# A nanobody against a DUF1990 domain-containing protein

The target is a DUF1990 domain-containing protein from a Planctomycetota bacterium, and the sequence here may be one domain of it. The site is a set of β-strands and adjoining loops, where exposed hydrophobic side chains lie among polar and charged ones. All structures and binding effects below are predictions, as none of these nanobodies has been made or assayed.

Target sequence: MPEIVSTYTTRVSGLWSSRHEVALETANGREVQGTLTIERGPLGAVRSGTYRPIKGAVFVFERDPGMVRGQFMMWSESREWIGSTIRFHALRRVIDINTGGKPFKLAPREGFGRGWSLYAPKTGEVARICMPIVGRSARIEVYRKTPYTLLLLAYFLGTQALLESLWPGPTAQKMAAEAV

Starting nanobody: QVQLVESGGGLVQAGGSLRLSCAVSGRTSGISFLGWFRQAPGKEREFVAGIFWKSGKTYVADSAKGRFTISRDNAKNSVYLQMDSLKPEDTALYYCAAKVIYSGGGSTYGRAKIYWGQGTQVTVSS

Structure prediction before any mutation:
Amino acid sequence: MPEIVSTYTTRVSGLWSSRHEVALETANGREVQGTLTIERGPLGAVRSGTYRPIKGAVFVFERDPGMVRGQFMMWSESREWIGSTIRFHALRRVIDINTGGKPFKLAPREGFGRGWSLYAPKTGEVARICMPIVGRSARIEVYRKTPYTLLLLAYFLGTQALLESLWPGPTAQKMAAEAV
Amino acid sequence: QVQLVESGGGLVQAGGSLRLSCAVSGRTSGISFLGWFRQAPGKEREFVAGIFWKSGKTYVADSAKGRFTISRDNAKNSVYLQMDSLKPEDTALYYCAAKVIYSGGGSTYGRAKIYWGQGTQVTVSS
């Protein structure tokens, strides 16, 4: 089992799970970092998201114009590009994310349980998003220093494909081996 | 396939202006976003300005806000970066980049690829 460097937790509220409070778990308790607000269309499809921190820069998640599924970009409020999705694999349940270099991969986590694992190129699994079968909160376990913006993007994308994470499959095992 | 060729770089004195061009060729129907990035020696590549192809919505980084303007010419399949009030810290290799979306076929989420040009050098002397 990888050693945990840091842990974030979410508390979800609002209609259609629109509000996600993100907090860092510390020895002194839970420290709120900010709130992710997800905007959905009438049928529940995610259109956009906004992350408003307690301190620091606001980030925006926008679906590429003309798309109804997949394909998001992440921006700072000052309109600086942070990252982009490249590929969504329906069969492999994998999302490739580009932040300027070799892509990161987001794939269903190993084992029994809902959630995703984030894989860095050459490094392997750097974070895991653990989601309960019942309830709406999540636990983000960080195993290696990872940009907070990347953790937010992975979490945002993961909220769109919750059902696809119910079965840990050969895809997750393959992606872990390929990322190493 | 999409190919990106940058031009318009060069040497200019501080306070001067340059206009970068990115000629876009190949299958341009899938272009979602075109942008300019720059990389100074020893630094990471950073975003400068970009435009969503269909909507025309533009983005300009804070470091370039008010000085740089991005535009497109559909007839020439070109994207331009007008750089005014240039500073020595703007010295960098400037890259054009495009996010191209391919039809998803049977995929529920679709596919995209990011293409990069070779870059054009901008040098601003004090």

Numbering is sequential along each chain, not by an antibody scheme. In the starting model, the binder's F33, F37, F47, F52 and Y59 cover a patch around target M73, W75 and W81, while CDR3 runs past target I86 and F88. Each variant is built on the current lead and compared with it.

## CDR3 against the target's strands

I114V, near the end of CDR3, comes out far behind the starting design in the prediction. The isoleucine rests against target N98, whereas the valine variant has no reliably modelled pose. Valine is only one carbon smaller, which suggests that reach matters here. I114 stays.

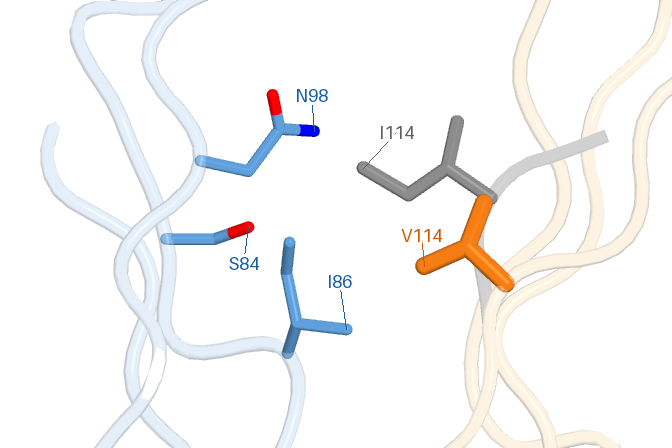
I114V near target S84, I86 and N98, with the old side chain in gray, the new one in orange and target residues in blue. The close-ups each come from a single predicted structure, whose polar contacts are dashed; a bond that most other predictions lack is treated as absent in the text.

The CDR3 variant K99L/A112S/K113E outperforms the start in silico by a wide margin and becomes the current lead. Binder K99 forms a salt bridge with target D64, hydrogen-bonds to Q71, S84 and the T85 backbone, and touches M73. Leucine gives these up and lies against target N98. At binder position 112, alanine's packing and backbone hydrogen bond with target I86 give way to serine's hydrogen bonds with D96 and N98. Position 113 only grazes the target, before and after.

The whole pose shifts. Binder S32 and K57 lose their polar links to target D64 and E62, respectively, while binder D62 gains a backbone hydrogen bond to target S78. The new arrangement may suit the strands better, but this variant alone cannot divide the credit.

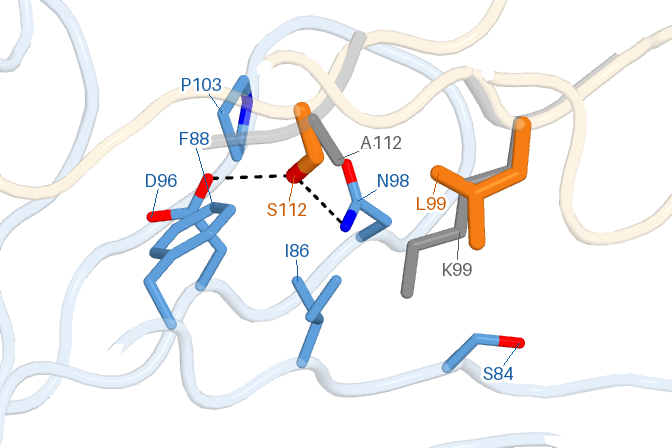
K99L and A112S near target I86, F88, D96 and N98, with the old binder laid onto the new pose.

I101F, also in CDR3, underperforms in silico and is dropped. Phenylalanine keeps the isoleucine's contacts with target I86 and F88 and adds M67. Elsewhere, binder F52 loses its packing against target P65, as does binder W116 against target G100. The bulkier ring may gain its extra contact by nudging the rest of the binder.

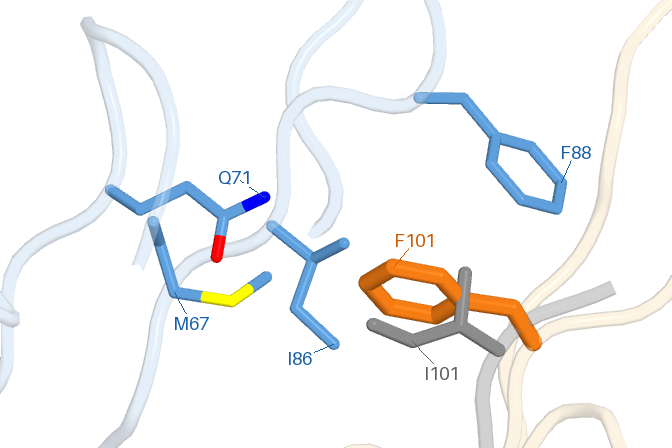
I101F among target M67, Q71, I86 and F88.

## The middle of CDR3 and the aromatic patch

With G104Y/R111S, the design comes out ahead in the prediction, and both CDR3 replacements carry forward. The contacts do not explain the gain. Position 104 has no consistent partner as either residue, and position 111 only brushes target F88 and D96, plus K105 once it is serine. Removing a positive charge near that lysine could help, but neither replacement is tried alone.

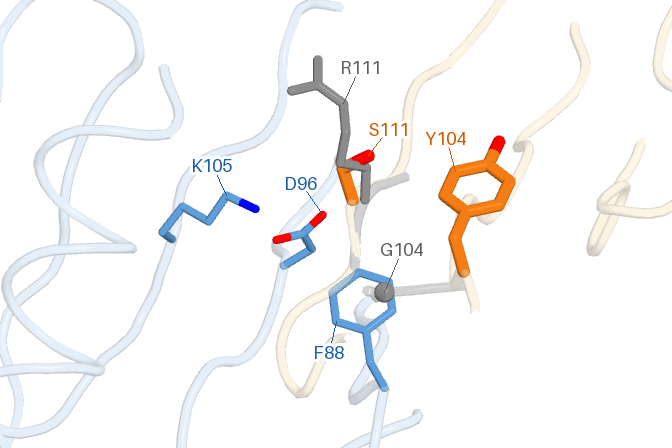
R111S and G104Y, shown with target F88, D96 and K105.

F33L/Y59G/L99Y, which alters all three CDRs, falls far behind in the prediction. In the current lead, F33 sits on target M73, Y59 on W75 and R79, and L99 on I86 and N98. The variant cannot be placed with confidence. Removing two rings may leave gaps, and tyrosine may crowd the leucine's space, though these effects cannot be separated. The lead is unchanged.

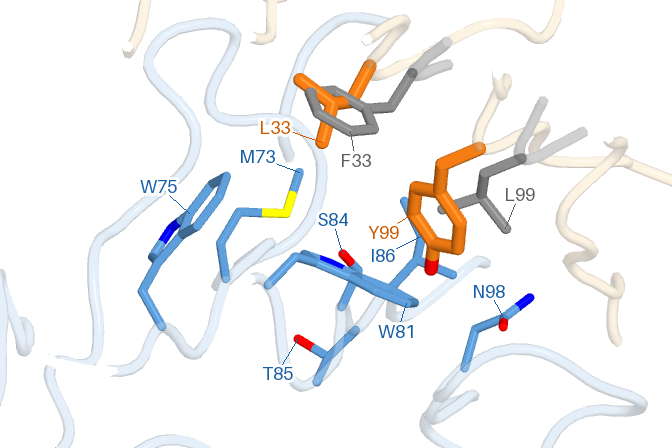
L99Y and F33L near target M73, W75, I86 and N98.

The CDR3 pair Y109F/G110D underperforms heavily in silico and is discarded. Binder Y109 leans on target V94 and M175, while phenylalanine finds no lasting contact. Aspartate at 110 presses against target F88, which the glycine only skims. The cost could lie in the missing hydroxyl, in a stiffer loop, or in placing a charge against an aromatic ring.

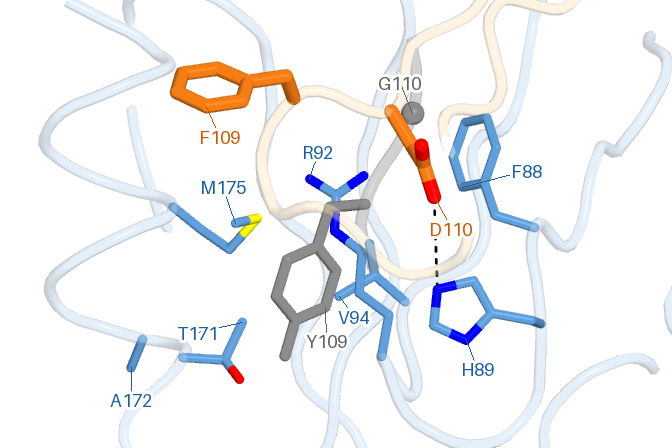
G110D and Y109F near target F88, R92, V94 and M175.

## The D96 and N98 strand, and the CDR2 contacts

Restoring the original alanine with S112A puts the design far behind in the prediction. Binder S112 hydrogen-bonds to target D96 and N98, and without its hydroxyl no dependable pose emerges. This single replacement shows that the current lead relies on the serine, probably because a small hydroxyl can engage both a carboxylate and an amide at close range. S112 is retained.

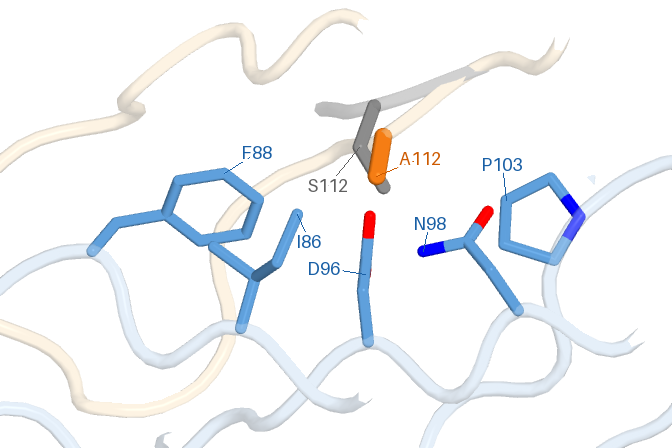
S112A beside target D96 and N98, with the variant laid onto the lead's pose.

F52I/Y109L/I114K strongly underperforms in silico. In the lead, F52 of CDR2 lies against target D64 and M73, Y109 against V94 and M175, and I114 against W81, N98 and G100. The variant's placement is uncertain, so no new contacts can be assigned. Lost aromatic surface and a charge in the isoleucine's niche are both plausible causes. None of the three is kept.

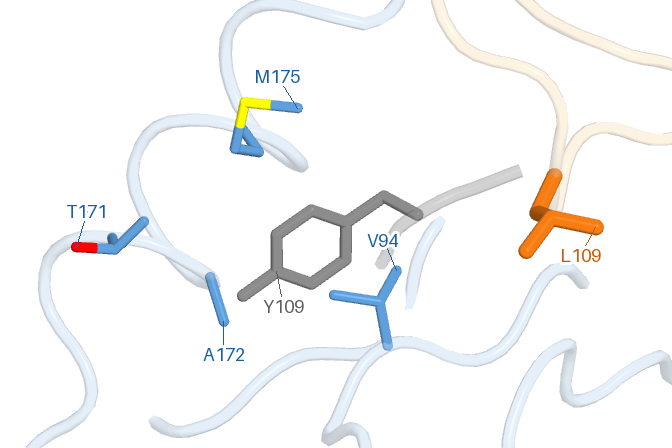
Y109L near target V94, T171, A172 and M175, overlaid on the lead's pose.

For S112Q/I114Y, the prediction is far behind the current lead, which stands. Both replacements enlarge side chains that meet target N98, and the model settles on no clear complex. Glutamine can form hydrogen bonds but may be too long to reproduce the serine's, while tyrosine may not fit between target W81 and G100.

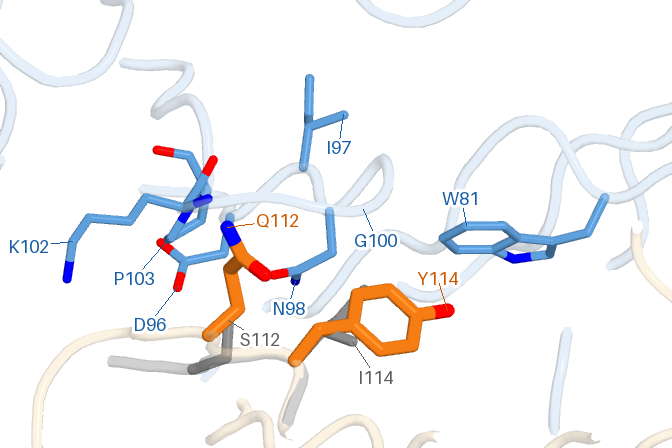
S112Q and I114Y near target W81, D96, N98 and G100, overlaid on the lead's pose.

Y59F/S112V underperforms by a large margin in silico and is set aside. Each replacement removes a hydroxyl, one from the ring lying on target W75 and R79, the other from the partner of D96 and N98. No trustworthy pose remains. Given the alanine result, losing S112 could be enough, so the effect of Y59F itself is unknown.

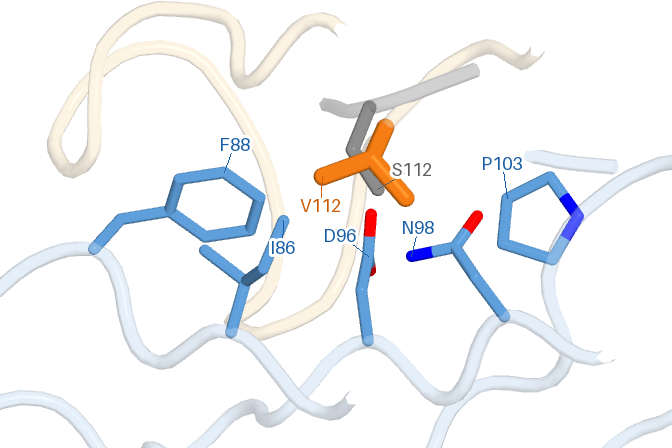
S112V beside target F88, D96 and N98, overlaid on the lead's pose.

## CDR3 around I86 and F88

L99K, a return to the starting lysine, comes out far behind in the prediction. The leucine nestles against target I86 and N98, and with lysine the binder has no convincing placement, so there is no sign of the earlier salt bridge returning. In the shifted pose, this position appears to need a compact, uncharged side chain. L99 remains.

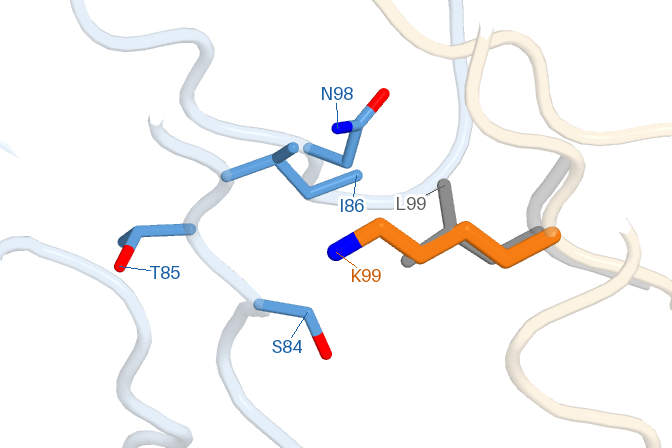
L99K near target S84, T85, I86 and N98, overlaid on the lead's pose.

In silico, L99S/I101M greatly underperforms and is not adopted. Binder L99 and I101 flank target I86, with I101 also reaching F88, and the variant yields no reliable complex. Serine is probably too small and polar to cover this surface, and flexible methionine may fit less snugly than isoleucine. Either could be responsible.

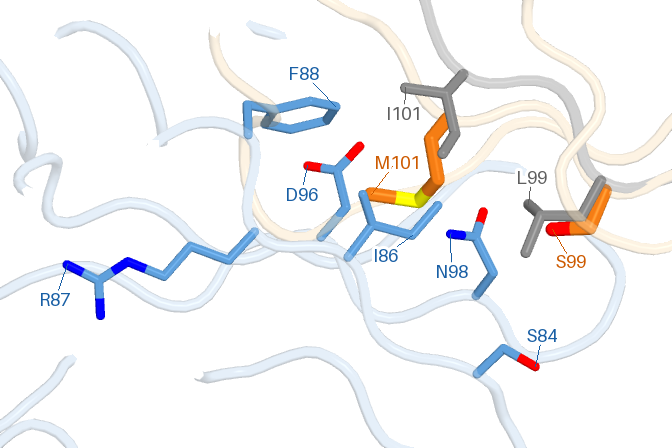
I101M and L99S near target I86, F88 and N98, overlaid on the lead's pose.

Y59R/T108W/G110L ends up far behind in the prediction, leaving the lead as it is. It exchanges the ring lying on target W75 and R79 for a positive charge, and adds bulk at two CDR3 positions that only lightly touch target R92, F88 and K105. Repulsion from R79 or a distorted loop could explain the loss, but the pose is too uncertain to tell.

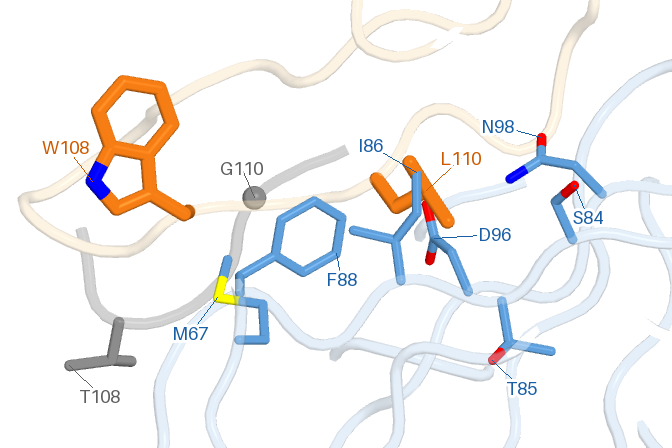
G110L and T108W with target M67, I86, F88 and D96, overlaid on the lead's pose.

Reverting two neighbours with S111R/S112A sharply underperforms in silico, so both serines stay. Binder S111 has only glancing contact with target F88, D96 and K105, whereas S112 supplies hydrogen bonds to D96 and N98. Again no pose is well defined. Because S112A alone does the same, this says little about the arginine.

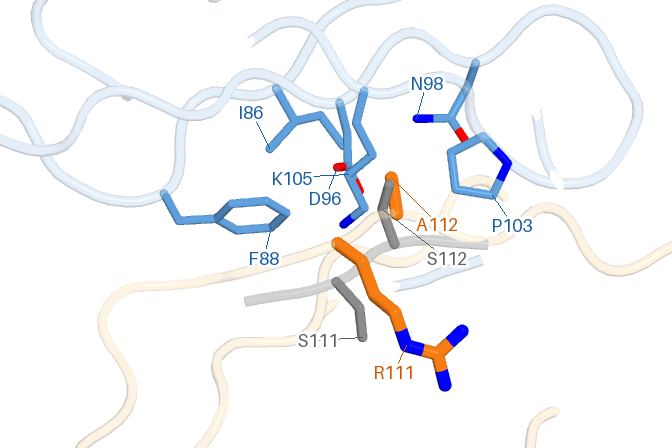
S112A and S111R near target F88, D96, N98 and K105, overlaid on the lead's pose.

## CDR1 beside D64

S32H comes out ahead in the prediction and becomes the current lead. Where the serine merely grazes target Q71, histidine hydrogen-bonds to D64 and rests on I86. Binder S112 also picks up contact with target F88. Histidine's longer, polar ring seems suited to this boundary between acidic and hydrophobic surface, restoring a link to D64 that position 32 loses in the pose shift.

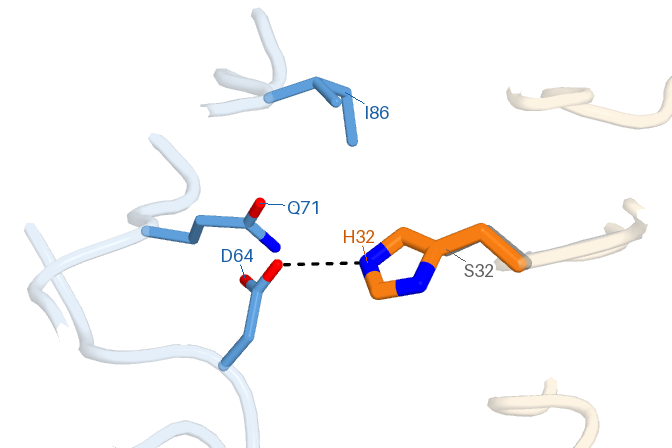
S32H beside target D64, Q71 and I86.

## The interface as a whole

The best design carries S32H/K99L/G104Y/R111S/A112S/K113E. It far outperforms the start in silico, and its interface is predicted with confidence.

Final nanobody: QVQLVESGGGLVQAGGSLRLSCAVSGRTSGIHFLGWFRQAPGKEREFVAGIFWKSGKTYVADSAKGRFTISRDNAKNSVYLQMDSLKPEDTALYYCAALVIYSYGGSTYGSSEIYWGQGTQVTVSS

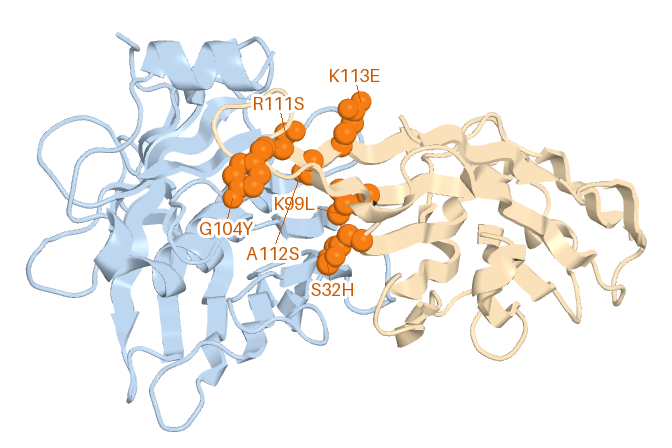
The final complex, with the target in pale blue, the binder in pale orange and side chains that differ from the start as orange spheres.

The predictions favor a CDR3 closely fitted to the target's strands. The clearest preferences are a small hydroxyl at binder position 112, facing target D96 and N98, and leucine at 99, against I86 and N98. Isoleucine is preferred to phenylalanine at 101 and, in the starting design, to valine at 114. In CDR1, histidine at 32 can both hydrogen-bond and pack.

The binder's F33, F37, F47, F52 and Y59 cover target M73, W75 and W81 and seem worth keeping aromatic, although none is replaced alone. The predictions argue against removing the hydroxyl at 112, putting lysine back at 99 or adding a ring at 101. Less directly, they also disfavor added bulk or charge at 110 and 114.